The target was a ParE-like toxin domain-containing protein from Cyanobacteriota.

Target sequence: MKSFATADFWKAYAELSPEIKEQAQKAYQLWQENSLHPSLHFKKVGKNLWSARISGGYRALALKSGDDYYWIWIGNHDEYESFLN

Starting antibody Fv, numbered sequentially along each chain: VH: EVQLVQSGAEVKKPGESLKISCKGSGYSITRPFVGWVRQMPGKGLEWMGYINIYSGKARYSEKFKVQVTISADKSISTAYLQWSSLKASDTAMYYCARGYTILSAETVESVWGQGTLVTVSS VL: DIVMTQTPLSLSVTPGQPASISCRSSQSLVDQLGRNFLHWYLQKPGQSPQLLIYEASNRFSGVPDRFSGSGSGTDFTLKISRVEAEDVGVYYCMQDFGATETFGQGTKVEIK

The two are predicted to dock like this:
């Protein structure tokens, strides 16, 4: 299982506050160790689209291809909800 | 499926304001970024900045952050580059671009606008 | 800003012969996951730039096999195995690793 972060992901990441960036870094480390960790809520939310919880108010999205994940977006929960609809 | 269509060429005088546009298709909240690139006559490409079309947040290169304003209107999928007071040294070709975006593990997009020539004549 | 330095700045190539362009960055462009945020563009005369190679070594869709990219970290190379007339233009390396994006100075390729 490999993961990659796109340039667009890093641009979205750069819009985050320092506090949320720190939470994102911790969540990614946890995901690498155990993607099934309960706090991540790592789950399929669309065709090849997976979601992870960064914090109560923030989520990240990855595209799955085979066993690999491409992190394409990170942002607040309200924007996340608009993706799912 | 993505295109970027820029507004037409402009001929202006020093001191005038200008706002040029870049209308795109195929934006989404997960692929919201478009950048602006300057090419002065006979010179290379210079990145000016980019904007998240949905959040409206822009990031600038240090050189350009006091010279131009980058903005967007998400309701019409359009980004803008504007000057409050043009200088002759602003004479250049201006491109908007989405450069490099991953759509899937095997699909990448790269889209550039056709360019907008801005001529500022003394 | 990350400084991108291209060499040579100009190249005159006999048709059918190889060409090689070097790009060096002032800091590493590889992330913790091993991806190099270095890309190559071609601007043909009178046209907008077009992507050739993304992430150091991947050819963009529709780009001929004669184009290849290599390198990692700070040193990158674009090779054209057999230059054709349609390859004329200015080649740019570009990084999008840092908070800002930057281009190299460009390498003008001509047929002679």
């Amino acid at each position: 299982m490999k993961s990659f972060a796109t340039a667009d992901f890093w641009k979205a990441y750069a819009e985050l506050s320092p506090e949320i960036k720190e939470q994102a870094q911790k969540a990614y480390q946890l995901w690498q160790e155990n993607s099934l960790h309960p706090s991540l809520h790592f789950k399929k939310v669309g065709k090849n689209l997976w979601s992870a919880r960064i914090s109560g108010g923030y989520r990240a999205l990855a595209l799955k291809s085979g066993d690999d994940y491409y992190w394409i977006w990170i942002g607040n929960h309200d924007e996340y909800e608009s993706f799912l609809n | 499926e993505v295109q970027l269509v820029q507004s037409g060429a402009e001929v202006k005088k020093p001191g005038e304001s200008l706002k040029i546009s870049c209308k795109g298709s195929g934006y989404s909240i997960t692929r919201p970024f478009v950048g602006w690139v300057r090419q002065m006559p006979g010179k290379g490409l210079e990145w000016m900045g980019y904007i998240n079309i949905y959040s409206g947040k822009a990031r600038y290169s240090e050189k350009f952050k006091v010279q131009v304003t980058i903005s967007a209107d998400k309701s019409i999928s359009t980004a803008y580059l504007q000057w409050s007071s043009l200088k002759a040294s602003d004479t250049a070709m201006y491109y908007c671009a989405r450069g490099y975006t991953i759509l899937s593990a095997e699909t990448v997009e790269s889209v550039w606008g056709q360019g907008t020539l801005v001529t500022v004549s003394s | 800003d990350i400084v991108m330095t291209q060499t040579p700045l100009s190249l005159s190539v006999t048709p059918g012969q190889p060409a090689s362009i070097s790009c060096r960055s002032s800091q590493s462009l590889v992330d913790q996951l091993g991806r190099n945020f270095l890309h190559w563009y071609l601007q043909k005369p009178g046209q907008s730039p077009q992507l050739l190679i993304y992430e150091a070594s991947n050819r963009f869709s529709g780009v001929p096999d004669r184009f290849s990219g290599s390198g990692s970290g700070t040193d990158f190379t674009l090779k054209i195995s057999r230059v054709e007339a349609e390859d004329v233009g200015v080649y740019y390396c570009m990084q999008d690793f840092g908070a800002t994006e930057t281009f190299g100075q460009g390498t003008k390729v001509e047929i002679k």

All structures and binding effects described here came from computation, and none was measured.

The first variant combined VH Y50W and S55Y in CDR-H2. VH Y50 lay against target K11, while VH S55 grazed target E15. The pair underperformed the starting design in silico and was dropped. No reliable bound structure emerged, so crowding by the larger rings was only one possible explanation.

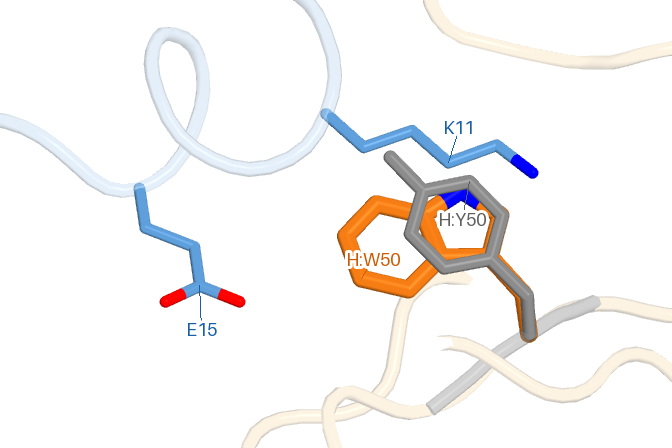
VH Y50W laid onto the starting pose near target K11 and E15, with the old side chain gray, the new one orange and target residues blue. In every panel, a dashed line is a polar contact in that particular model; the text counts only contacts that most of the models share.

VH Y50N came with VL R35E. The tyrosine rested on target K11, and the CDR-L1 arginine contacted target F4 and hydrogen-bonded to the backbone of target A5. Predicted binding was weaker, leaving the starting design as the parent. The variant could not be placed with confidence. Losing either the ring or the arginine's contacts may have been responsible.

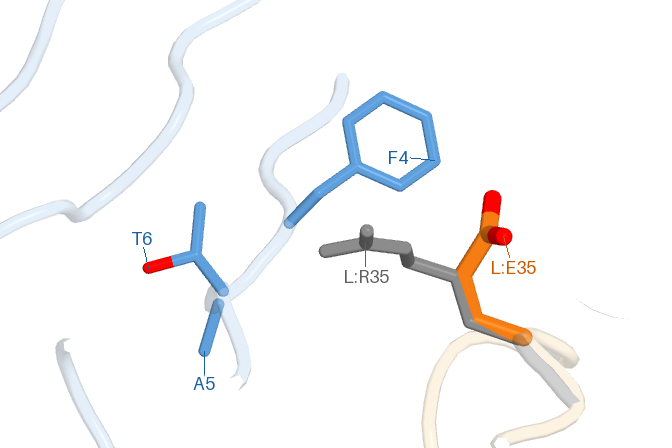
VL R35E laid onto the parent's pose, with target F4, A5 and T6.

VH R59L and A105V changed an arginine that brushed target A14 and a CDR-H3 alanine that sat against target S65 and Y70. Together they were predicted to be deleterious and were not kept. The modelled arrangement was too uncertain to reveal a cause.

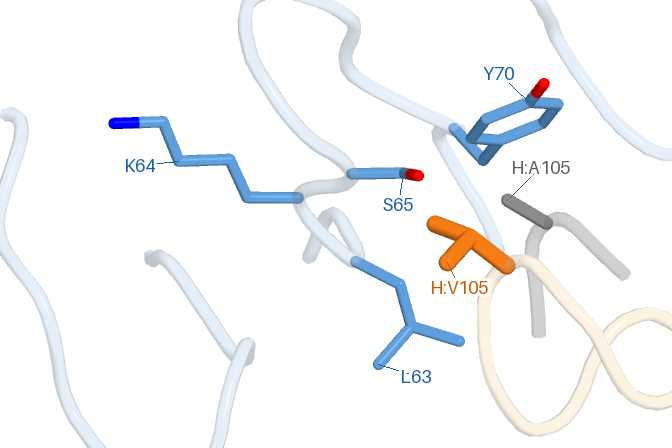
VH A105V with target L63, K64, S65 and Y70.

Next came VH F33Y and L103I. In CDR-H1, VH F33 lay along a target helix at D8, K11 and A12, whereas VH L103 only just reached target L63. This variant far outperformed the parent in silico and replaced it. VH Y33 still contacted target D8 and K11, and added hydrogen bonds to target E15 and the A12 backbone. VH I103 stayed marginal. Elsewhere, VL F37 gained contact with target T6, and VH N52 lost its packing against target E15. The new hydroxyl, with polar partners in reach, was the likeliest source of the gain, although neither swap was tested alone.

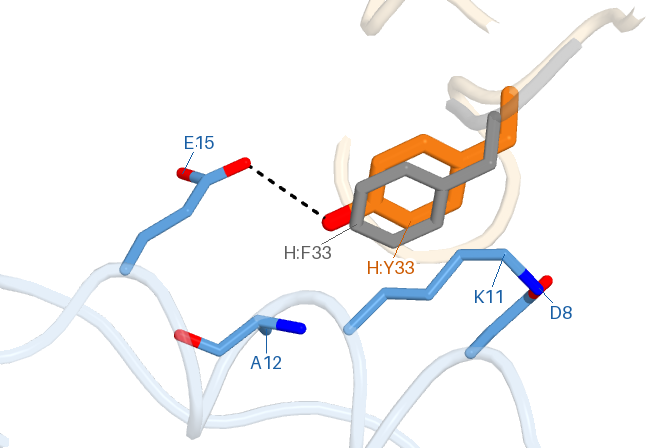
VH F33Y with target D8, K11, A12 and E15.

VH Y33K and VL R35F replaced that tyrosine, with its bonds to target A12 and E15, and the arginine beside target F4. Predicted binding was much weaker, and the parent stood. There was no dependable structure to inspect. Lysine plausibly could not reproduce both the ring's packing and the hydroxyl's geometry, though the VL swap may have contributed.

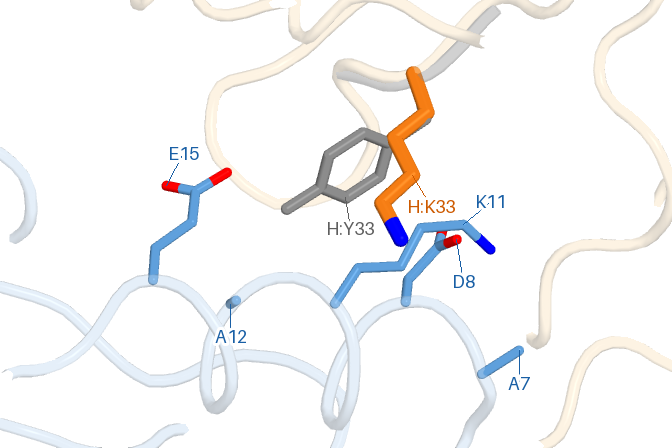
VH Y33K laid onto the parent's pose, with target A7, D8, K11, A12 and E15.

VH R31Y and Y50F altered a glancing contact with target D8 and the ring against target K11, respectively. The variant underperformed in silico and was set aside. VH Y31 still only skimmed target D8, and VH F50 still met target K11, so the contacts did not explain the loss.

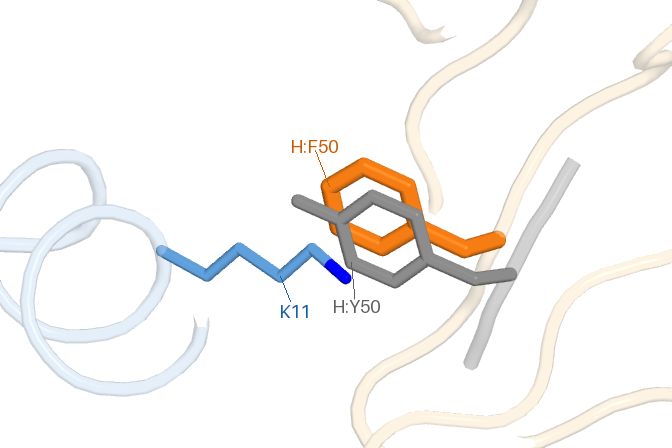
VH Y50F beside target K11.

VL L33F was a single swap in CDR-L1, where leucine touched target F4, A5 and Y28. It was predicted to be beneficial and was carried forward. Phenylalanine retained those partners and also reached target S3 and W10. Its broad, flat ring probably covered this aromatic patch more fully than leucine had.

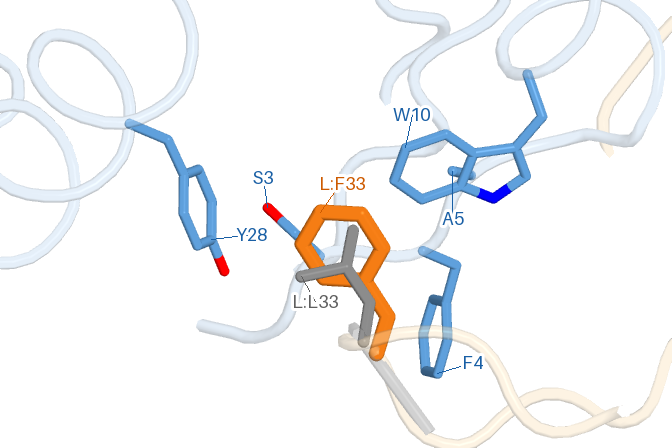
VL L33F among target S3, F4, A5, W10 and Y28.

VL R35T was paired with VL D96E. The arginine lay against target F4, and the CDR-L3 aspartate hardly reached target A7 and K11. Predicted binding was stronger, making this the new parent. VL E96 settled against target A7 and formed a salt bridge with target K11, which also gained a contact from VL A99. VL T35 kept only a faint touch on target F4. Glutamate's extra methylene likely brought its charge within range of the lysine, but the contributions of the two swaps were not separated.

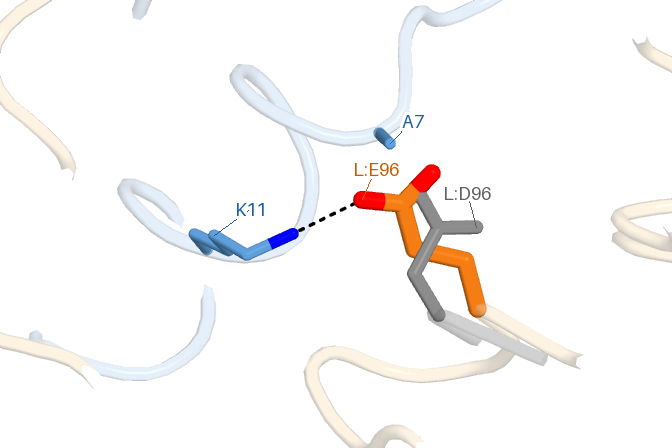
VL D96E with target A7 and K11.

VH Y33D, made alone, replaced the tyrosine that lay on target D8 and K11 and hydrogen-bonded to A12 and E15. It underperformed by a wide margin in silico and was discarded. No trustworthy pose was obtained. Aspartate presumably gave up the ring's packing and reach while putting a negative charge near the acidic target residues D8 and E15.

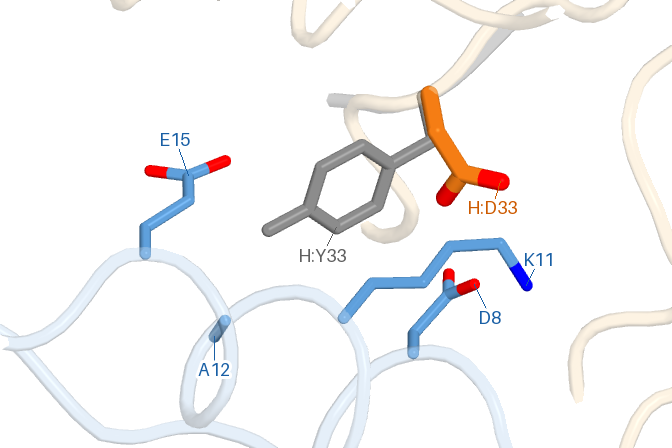
VH Y33D laid onto the parent's pose, with target D8, K11, A12 and E15.

VL D31K reversed the charge of a residue that both touched and hydrogen-bonded to target W10. The swap was predicted to be deleterious, so the aspartate stayed. Lysine preserved the packing but lost the bond, probably because its side chain cannot accept one from the indole NH. VL A99 also left target K11, and VL E96 came close to the like charge of target D8. A new hydrogen bond from VH R59 to the target A14 backbone and contact between VH Y100 and target A7 apparently did not compensate.

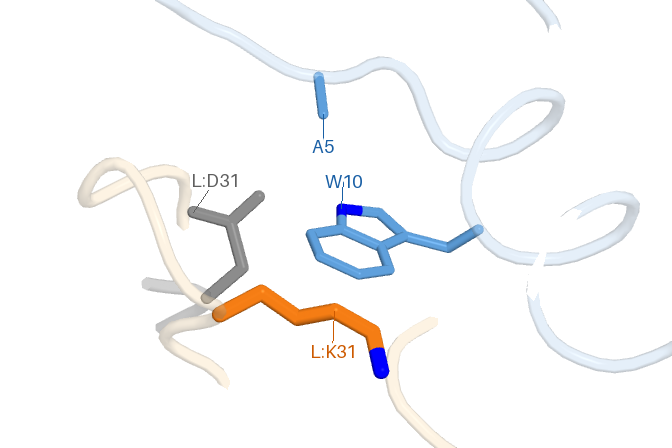
VL D31K with target A5 and W10.

VH Y33W and VL Q32N changed the tyrosine bonded to target A12 and E15, and a glutamine that leaned on target W10 and hydrogen-bonded to Q25. Predicted binding was weaker, and neither was kept. VH W33 contacted target D8, K11 and E15 without the tyrosine's hydrogen bonds. The shorter VL N32 lost target Q25 and scarcely met W10, while VH Y100 gained contact with target A7. Lost polar contacts at either swapped position could have accounted for the result.

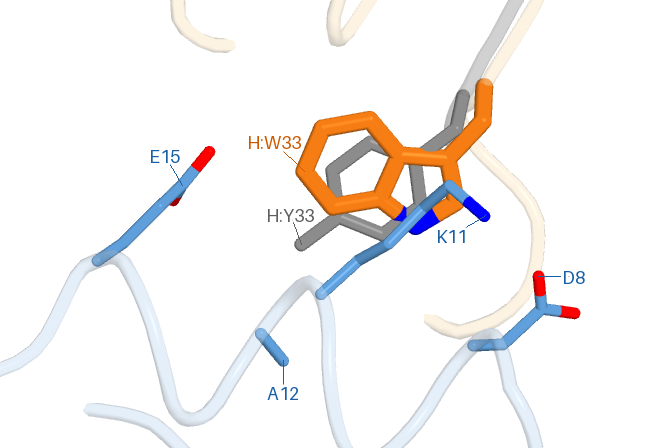
VH Y33W with target D8, K11, A12 and E15.

VH I102R put a charge in CDR-H3 where isoleucine rested against target T6 and Y70. It was predicted to be neutral, and the parent was retained. Arginine touched the same residues, and VH E106 gained a hydrogen bond to target S65. The arginine's aliphatic stem may have stood in for isoleucine.

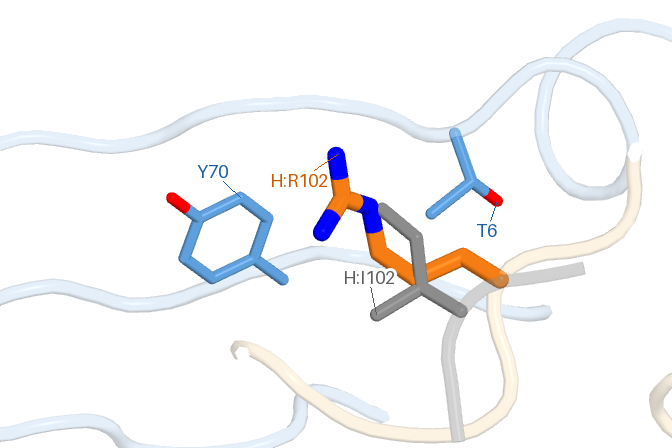
VH I102R beside target T6 and Y70.

VH T30I and A105T were tried together. VH T30 contacted target I72, W73 and F83, and VH A105 sat against target S65. The variant performed about as well as the parent in silico and was not adopted. VH I30 kept target W73 and F83 but lost I72, and VH I29 lost target F83. Meanwhile, VH T105 added target N48 to its S65 contact, and VH Y100 met target A7. These gains and losses may have cancelled.

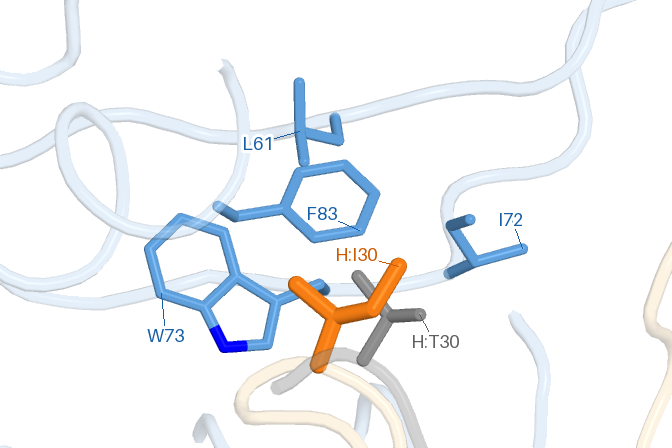
VH T30I with target L61, I72, W73 and F83.

VH K57P and VL E96A removed a lysine that grazed target E15 and the glutamate that touched target A7 and paired with K11. The combination underperformed in silico, leaving the parent in place. VH P57 had no consistent target contact, and VL A96 merely brushed target A7. Its salt bridge was gone, as were the VL A99 contact with target K11, the VH Y33 bond to target E15 and the VH I29 contact with target E79. VH R59 did gain a salt bridge to target E15. The result fitted a useful role for VL E96, though proline might also have distorted CDR-H2.

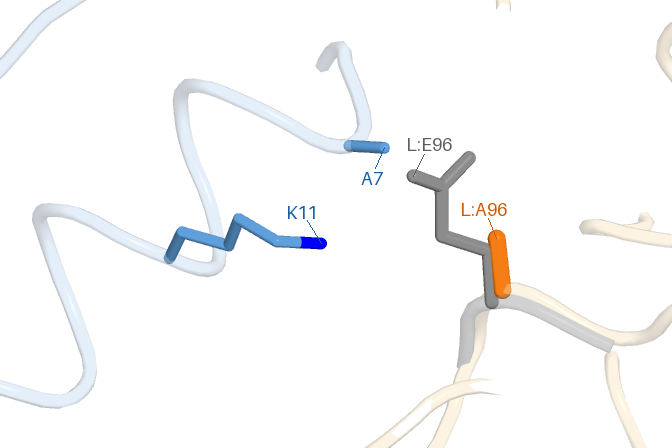
VL E96A with target A7 and K11.

VH Y100L and VL T35I changed residues that made only light contact, with target A7 and F4 respectively. The pair was predicted to be deleterious and was dropped. VH L100 had no lasting contact with the target, while VL I35 packed more closely against target F4. These contacts offered no clear reason for the decline.

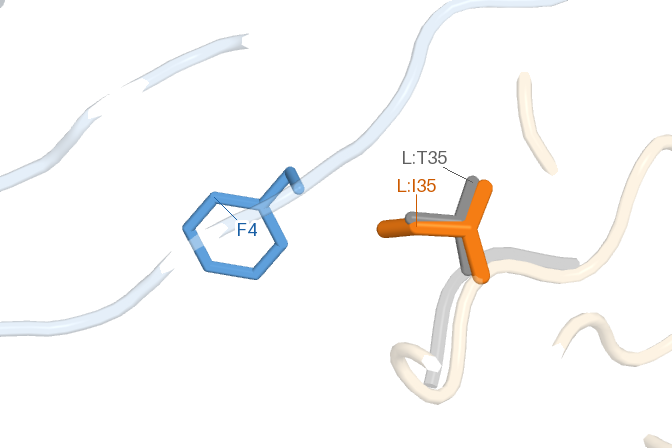
VL T35I beside target F4.

VL Q32I replaced the glutamine that lay against target W10 and hydrogen-bonded to Q25. Predicted binding was essentially unchanged, and the parent kept its glutamine. Isoleucine maintained the contact with target W10 without the bond. This suggested that covering the tryptophan mattered more here than reaching target Q25, consistent with the earlier asparagine variant, which had largely lost both.

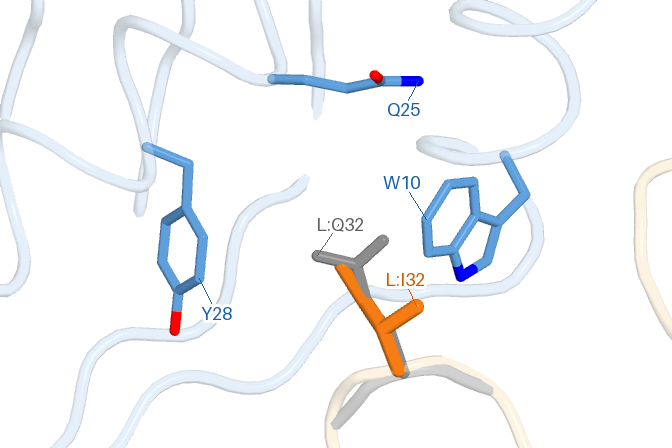
VL Q32I with target W10, Q25 and Y28.

VH S104M was combined with VL F33V. The serine skimmed target L63, and the phenylalanine spread across target S3, F4, A5, W10 and Y28. The variant underperformed the parent in silico and was not kept. VH M104 reached target N48, but VL V33 held only target F4 and Y28. Reduced coverage of the aromatic patch was the likely cost, in line with the isolated VL L33F result, although an effect of methionine could not be excluded.

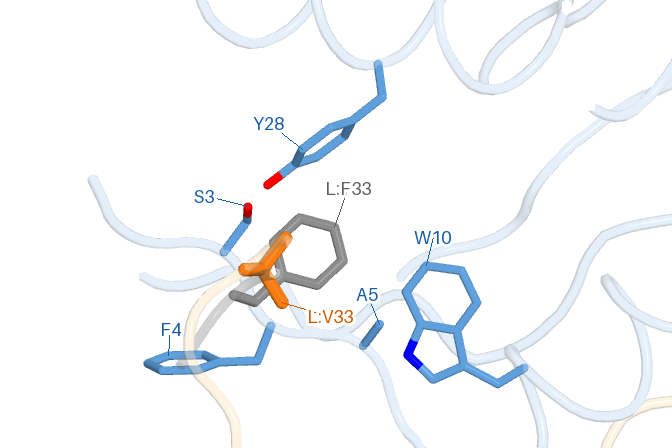
VL F33V among target S3, F4, A5, W10 and Y28.

The best design overall carried VH F33Y and L103I with VL L33F, R35T and D96E, and its predicted binding was far stronger than that of the start.

Final sequence: VH: EVQLVQSGAEVKKPGESLKISCKGSGYSITRPYVGWVRQMPGKGLEWMGYINIYSGKARYSEKFKVQVTISADKSISTAYLQWSSLKASDTAMYYCARGYTIISAETVESVWGQGTLVTVSS VL: DIVMTQTPLSLSVTPGQPASISCRSSQSLVDQFGTNFLHWYLQKPGQSPQLLIYEASNRFSGVPDRFSGSGSGTDFTLKISRVEAEDVGVYYCMQEFGATETFGQGTKVEIK

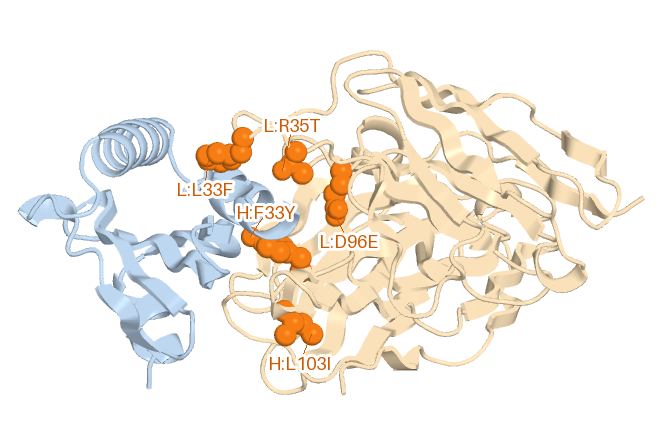
The whole final complex, with the target pale blue, the binder pale orange and side chains that differ from the start as orange spheres.

The predictions favored a binder that engaged the target helix around A7 to E15 together with the neighboring aromatic patch. At VH 33 they preferred tyrosine, with its ring against target D8 and K11 and hydrogen bonds to target E15 and the A12 backbone. Target K11 was best surrounded by packing from VH Y50 and VL A99 and by acids long enough to reach it, VL E96 and E101. At VL 33 they favored a broad aromatic side chain spanning target F4, W10 and Y28. Target W10 was further served by a hydrogen-bond acceptor at VL 31, by VL F37, and by glutamine or isoleucine at VL 32.

VH I29 and T30 covered target W73 and F83, while VH I102 and A105 met target Y70 and S65, respectively. This part of the interface appeared more tolerant, accepting VH I102R, or VH T30I with A105T, without predicted gain or loss.

The clearest things to avoid, on these predictions, were aspartate at VH 33 and lysine at VL 31. Paired swaps also argued, less directly, against lysine or tryptophan at VH 33, replacing VH Y50, and shrinking VL F33 or E96.